# Tuning a nanobody against a Sphingomonas protein

The target is a pyrroline-5-carboxylate reductase catalytic N-terminal domain-containing protein from an unclassified Sphingomonas.

Target sequence: MKIAVIGTGRVGSAIAPNIAAAGHDVVYGVRDPADPKHAGGDGIARRSTADAAAWADIIVLAIGWDAVDGALATMGPITGKILIDPINPYDFRNNLAPLIAPDQSAAVLLQAKTDAVVVKALNQVGSGVMADAPVRRIKPLQFVAADDATAKAAVMQLLTDIGFDVRDAGGLDYARELEGMARLWIAQAFGLGLAPTMGWALTGPDA

Starting nanobody, numbered sequentially along the chain: QVQLQESGGGLVQPGGSLRLSCAASGTTRKLENMGWYRQAPGKERELVASIADFDIILYAESVEGRFTISRDNVKNTLYLQMNSLKPEDTAMYYCRDLDTDSWGQGTQVTVSS

All structures and binding changes here are computed predictions, not measurements.

## 1. L58E/L98Y

The L58E/L98Y variant is predicted to bind worse than the starting design. Both of the binder's leucines rest against the target's F190, with L58 in CDR2 also touching L96 and L98 in CDR3 touching P196. The variant has no reliable pose. A charge on this greasy patch is a plausible cause, though either mutation could contribute.

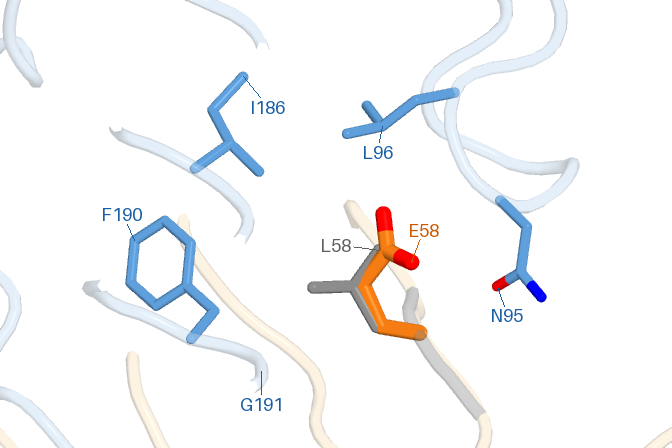
L58E laid onto the earlier pose near L96 and F190, with the old side chain gray, the new one orange and target residues blue. Here and below, any dashes link polar atoms that lie close in one sampled model; the text counts only contacts that most of the models share.

## 2. D55Q/R96D

The binder carrying D55Q/R96D is predicted to underperform the starting design. Glutamine cannot keep D55's salt bridge to the target's R93, and aspartate cannot replace the hydrogen bond that R96, in CDR3, donates to the target's G193 backbone. No convincing complex emerges to separate the effects.

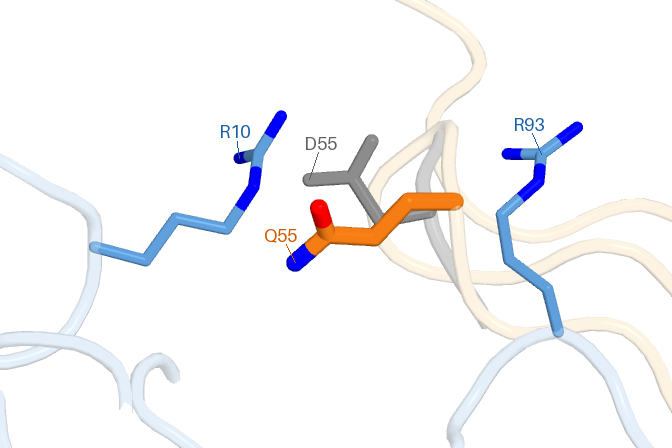
D55Q with the target's R10 and R93.

## 3. L98K

Once L98K is made, the predicted interaction stays about as strong. Lysine trades leucine's packing for a hydrogen bond to the target's F190 backbone. The binder's I57 gains a backbone bond to the target's N95, while contacts with R10, F92 and G193 slip. These changes seem to cancel, and the starting design stays.

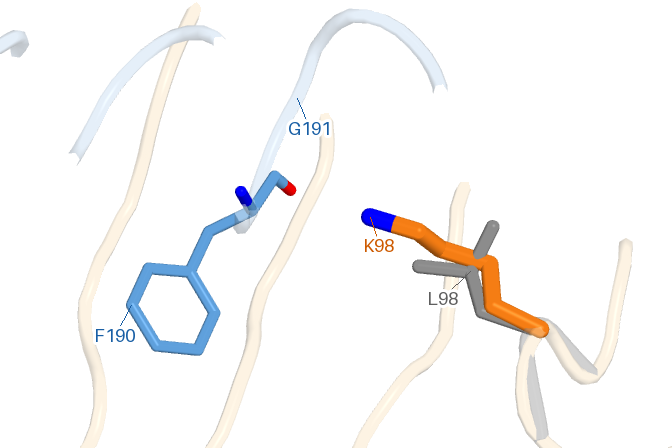
L98K near the target's F190 and G191, with the old binder laid onto the new pose.

## 4. F54Y

When you put F54Y into the binder, predicted affinity holds. F54, in CDR2, leans on the target's R10. Tyrosine keeps that contact, touches G9 and hydrogen-bonds to the backbone of G9, R10 and V11. The new bonds may only repay the cost of shedding water, and the mutation is not kept.

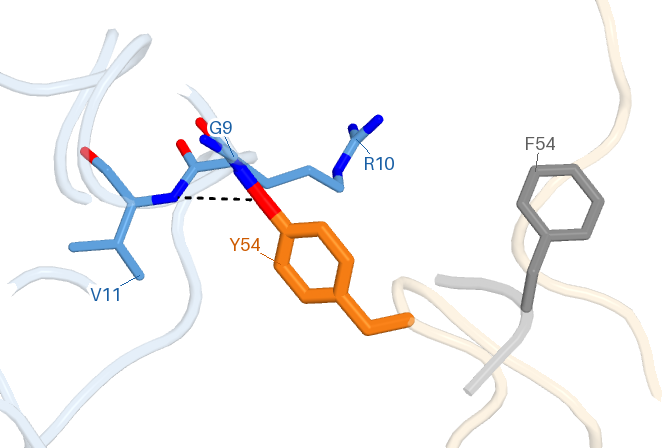
F54Y beside the target's G9, R10 and V11, with the old binder laid onto the new pose.

## 5. L58D/L98R

For the L58D/L98R variant, predicted binding deteriorates. Both leucines on the target's F190 become charged, and the model cannot place the binder with confidence. Since position 98 tolerates lysine, the acid at 58 is the likelier culprit.

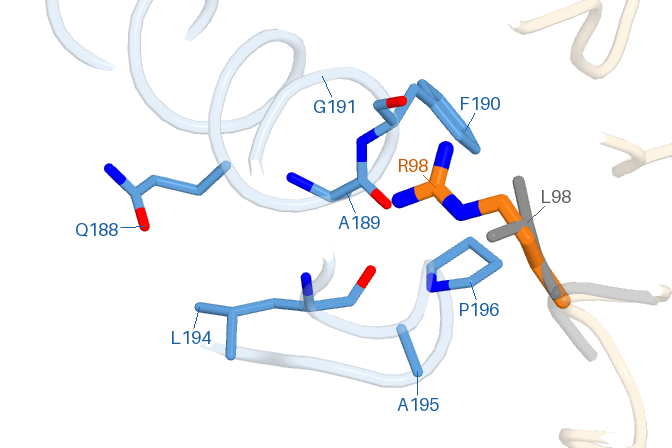
L98R near the target's F190 and P196, with the variant laid onto the earlier pose.

## 6. D53K

The computed affinity of the D53K variant comes out behind the starting design. D53, in CDR2, forms a salt bridge with the target's R10. Lysine would put like charges together, which probably explains why no dependable pose is found.

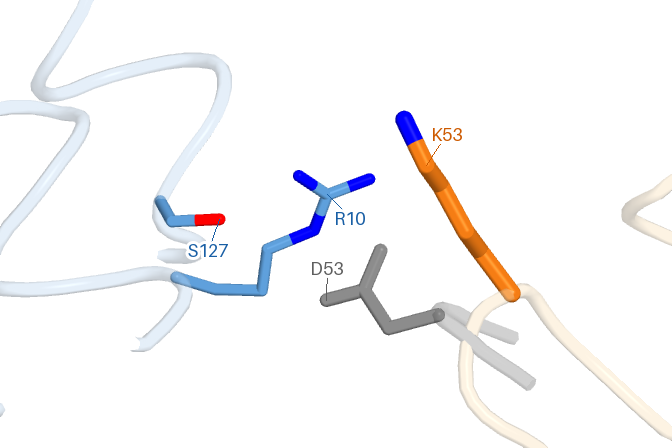
D53K with the target's R10 and S127.

## 7. R96N/L98R

The R96N/L98R variant is predicted to bind about as well as the starting design. The binder's N96 makes no lasting contact, while R98 hydrogen-bonds to the target's F190 backbone. Binder I57 gains a backbone bond to the target's N95, but N33 and S50 let go of F190, and D53 stops packing against R10. Neither mutation is kept, though R96 looks dispensable in this setting.

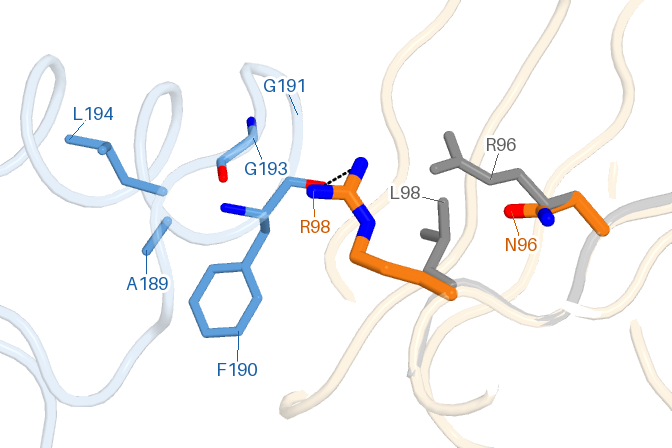
R96N/L98R near the target's F190, G191 and G193, with the old binder laid onto the new pose.

## 8. I56D/R96E

With I56D/R96E, the binder is expected to fall short of the starting design. I56, in CDR2, touches the target's F92 and F190, whose rings offer little to a carboxylate. Glutamate at 96 also cannot donate arginine's bond to the target's G193. The pose becomes uncertain, and either acid could be responsible.

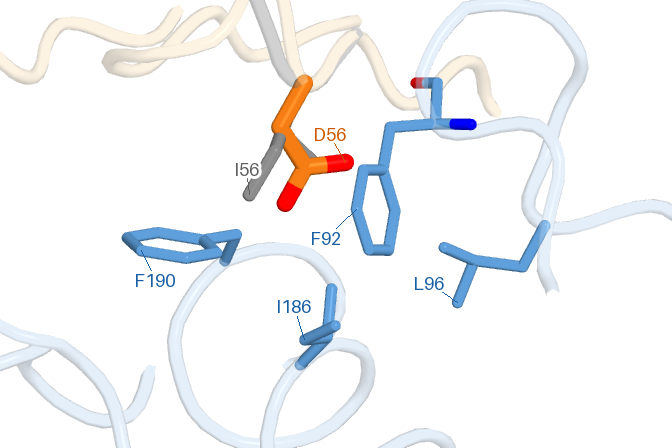
I56D laid onto the earlier pose among the target's F92, L96, I186 and F190.

## 9. D53E/Y59G

Once D53E/Y59G is made, the predicted interaction strengthens. The longer E53 packs against the target's R10 and F190 and hydrogen-bonds to S127, although the salt bridge disappears. Position 59, in CDR2, binds the target's N95 through its backbone, so glycine keeps that bond. Binder F54 gains contact with the target's F92, while framework E64 releases N95. The pair is carried forward as the best design so far.

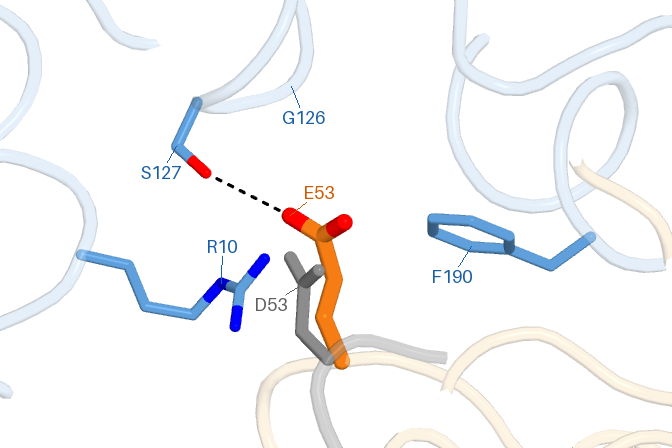
D53E with the target's R10, S127 and F190.

## 10. L31I/F54E

When you put L31I/F54E into the binder, predicted affinity rises. Position 31, in CDR1, has no stable target contact before or after. E54 still packs against the target's R10 and F92, and its charge should suit the arginine, though neither mutation is tested alone. Binder L58 picks up the target's N95, while L98 loses P196. Both mutations join the best design so far.

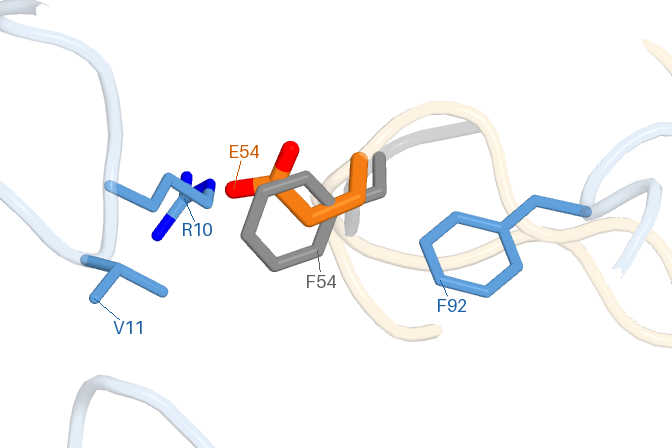
F54E beside the target's R10, V11 and F92.

## 11. N33Y/D55Y

For the N33Y/D55Y variant, predicted binding deteriorates sharply. N33, in CDR1, touches the target's F190, and tyrosine there also reaches R10. Y55 gives up the salt bridge with the target's R93 to lie against F92. The binder shifts, gaining framework contacts with L192 but losing S50's bond to F190 and the hold of Y37 and L47 on G191. The bulky rings may be forcing a poorer fit.

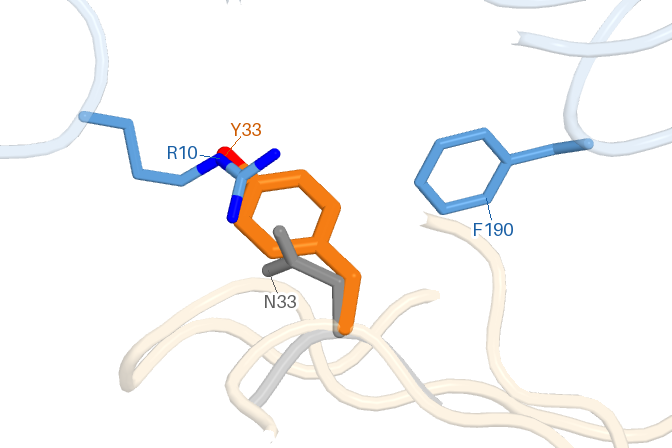
N33Y near the target's R10 and F190, with the old binder laid onto the new pose.

## 12. S50Y/R96I

The computed affinity of S50Y/R96I comes out far behind the best design so far. The binder's small S50, in CDR2, hydrogen-bonds to the target's F190 backbone, and R96 bonds to G193. No credible pose remains. Because R96 has been replaced before without a net penalty, crowding by tyrosine at 50 is a reasonable suspicion.

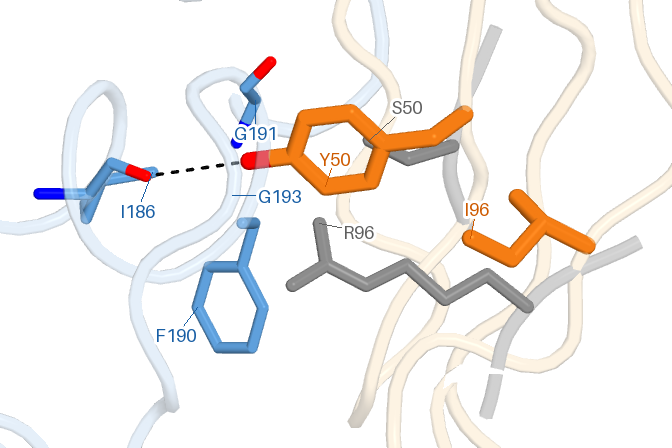
S50Y/R96I with the target's I186, F190, G191 and G193.

## 13. E53K/L58V

The E53K/L58V variant is predicted to bind far worse than the best design so far, and its placement is uncertain. Lysine again brings positive charge toward the target's R10. The shorter valine may also fail to cover the target's N95, L96 and F190 as leucine does.

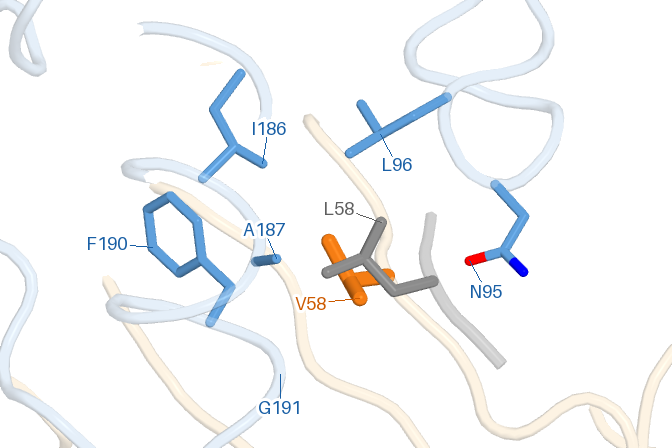
L58V among the target's N95, L96, I186 and F190.

## 14. G59Y

The binder carrying G59Y is predicted to underperform the best design so far. The backbone bond to the target's N95 survives, and binder N33 even gains contact with P196, so the contacts do not explain the drop. Still, this reversal isolates position 59 and shows that glycine is favored over tyrosine here.

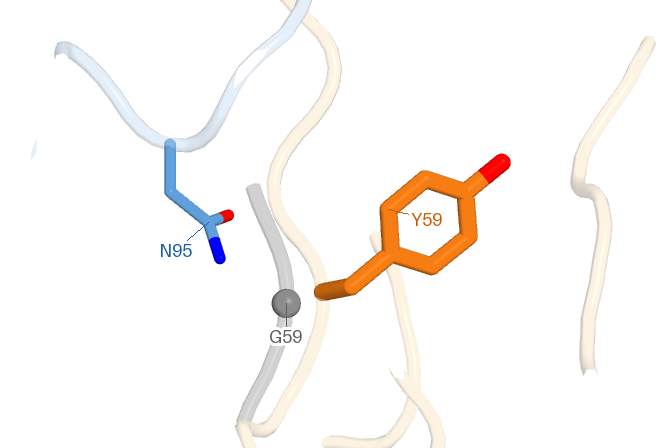
G59Y next to the target's N95.

## 15. E54P/G59Y

Once E54P/G59Y is made, the predicted interaction weakens. Proline keeps touching the target's R10 but loses F92, and Y59 retains its backbone bond to N95. Binder E64 and L98 regain the target's N95 and P196, respectively, while Y37 loses its bond to G191. G59Y is harmful alone, so proline's share is unclear.

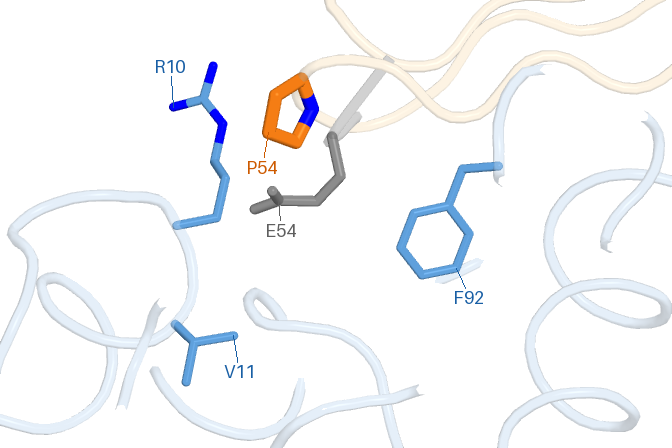
E54P beside the target's R10, V11 and F92.

## 16. L98I

When you put L98I into the binder, predicted affinity rises. Leucine at this stage touches only the target's F190, whereas isoleucine also reaches P196. Its branched shape seems to fit better, even though binder L58 stops packing against the target's N95 and R96 against G193. This becomes the best design so far.

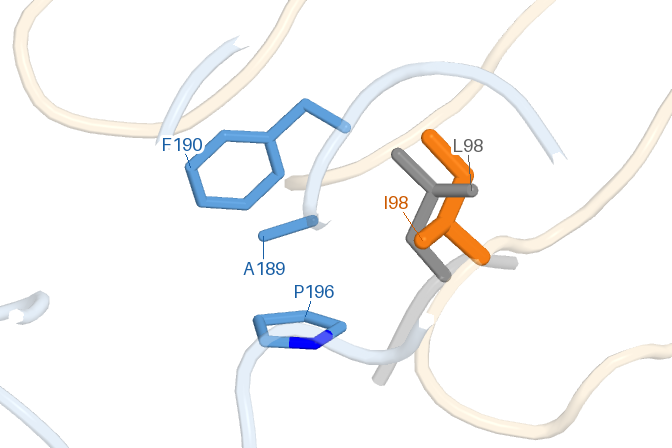
L98I with the target's A189, F190 and P196.

## 17. E54R/I98Y

For the E54R/I98Y variant, predicted binding deteriorates. R54 still touches the target's R10 and F92, but the salt bridge E54 now makes with R10 gives way to like charges. Y98 keeps the target's F190 and P196 and adds a hydrogen bond to the F190 backbone. Binder E53 and I56 lose F190, while S50 gains it, E53 bonds to the target's S127 and L58 reaches I186. Charge reversal is a plausible cause, but is not isolated.

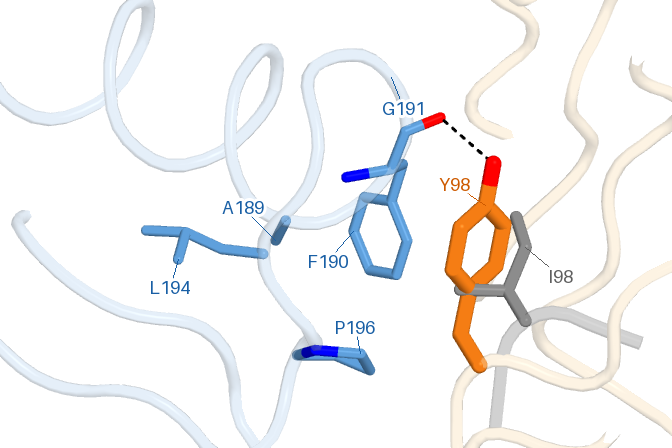
I98Y near the target's F190, G191 and P196.

## 18. N33E/I98T

The computed affinity of N33E/I98T comes out far behind the best design so far. Both binder positions lie against the target's F190, and I98 also covers P196. An acid and a smaller, polar threonine probably suit this nonpolar surface poorly, though there is no trustworthy pose to confirm it.

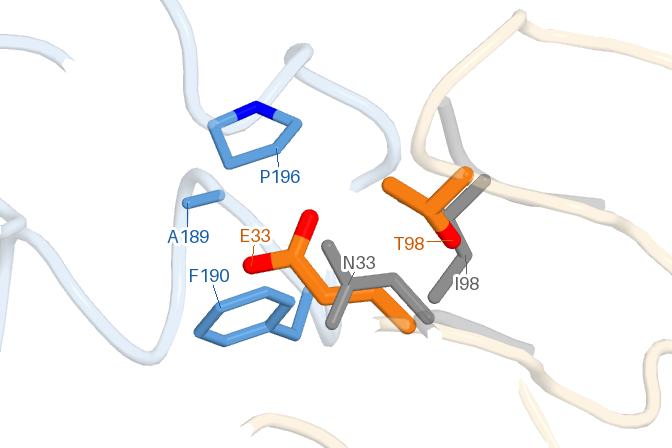
N33E/I98T with the target's A189, F190 and P196.

## What this target wants

The best design overall carries L31I/D53E/F54E/Y59G/L98I. It is predicted to bind far better than the start, with moderate confidence in its interface.

Final sequence: QVQLQESGGGLVQPGGSLRLSCAASGTTRKIENMGWYRQAPGKERELVASIAEEDIILGAESVEGRFTISRDNVKNTLYLQMNSLKPEDTAMYYCRDIDTDSWGQGTQVTVSS

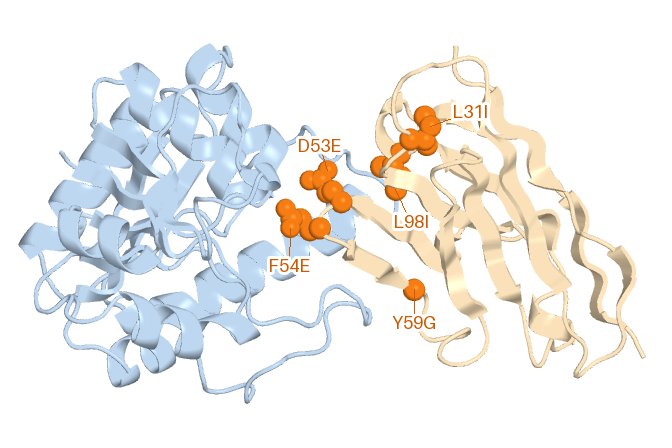
The final complex, with the target pale blue, the binder pale orange and side chains that differ from the start as orange spheres.

The predictions favor a close, largely nonpolar fit around the target's helical F190, supplied by binder N33, A52, I56, L58 and I98, with S50 bonding to its backbone. Isoleucine beats leucine at 98, where lysine or arginine is tolerated without gain. Framework Y37, L47 and W103 cover the target's adjoining G191 and L192.

They also favor acids facing the target's arginines. Binder E53 packs against R10, E32 and E54 form salt bridges with it, and D55 pairs with R93. Binder I57 and G59 hold the target's loop at F92 and N95 through backbone bonds, with glycine preferred over tyrosine at 59.

The clearest thing to avoid is lysine at binder position 53. The predictions also disfavor arginine at 54, acids at 33, 56 or 58, tyrosine at 33 or 50, and losing D55, though these warnings all come from paired mutations.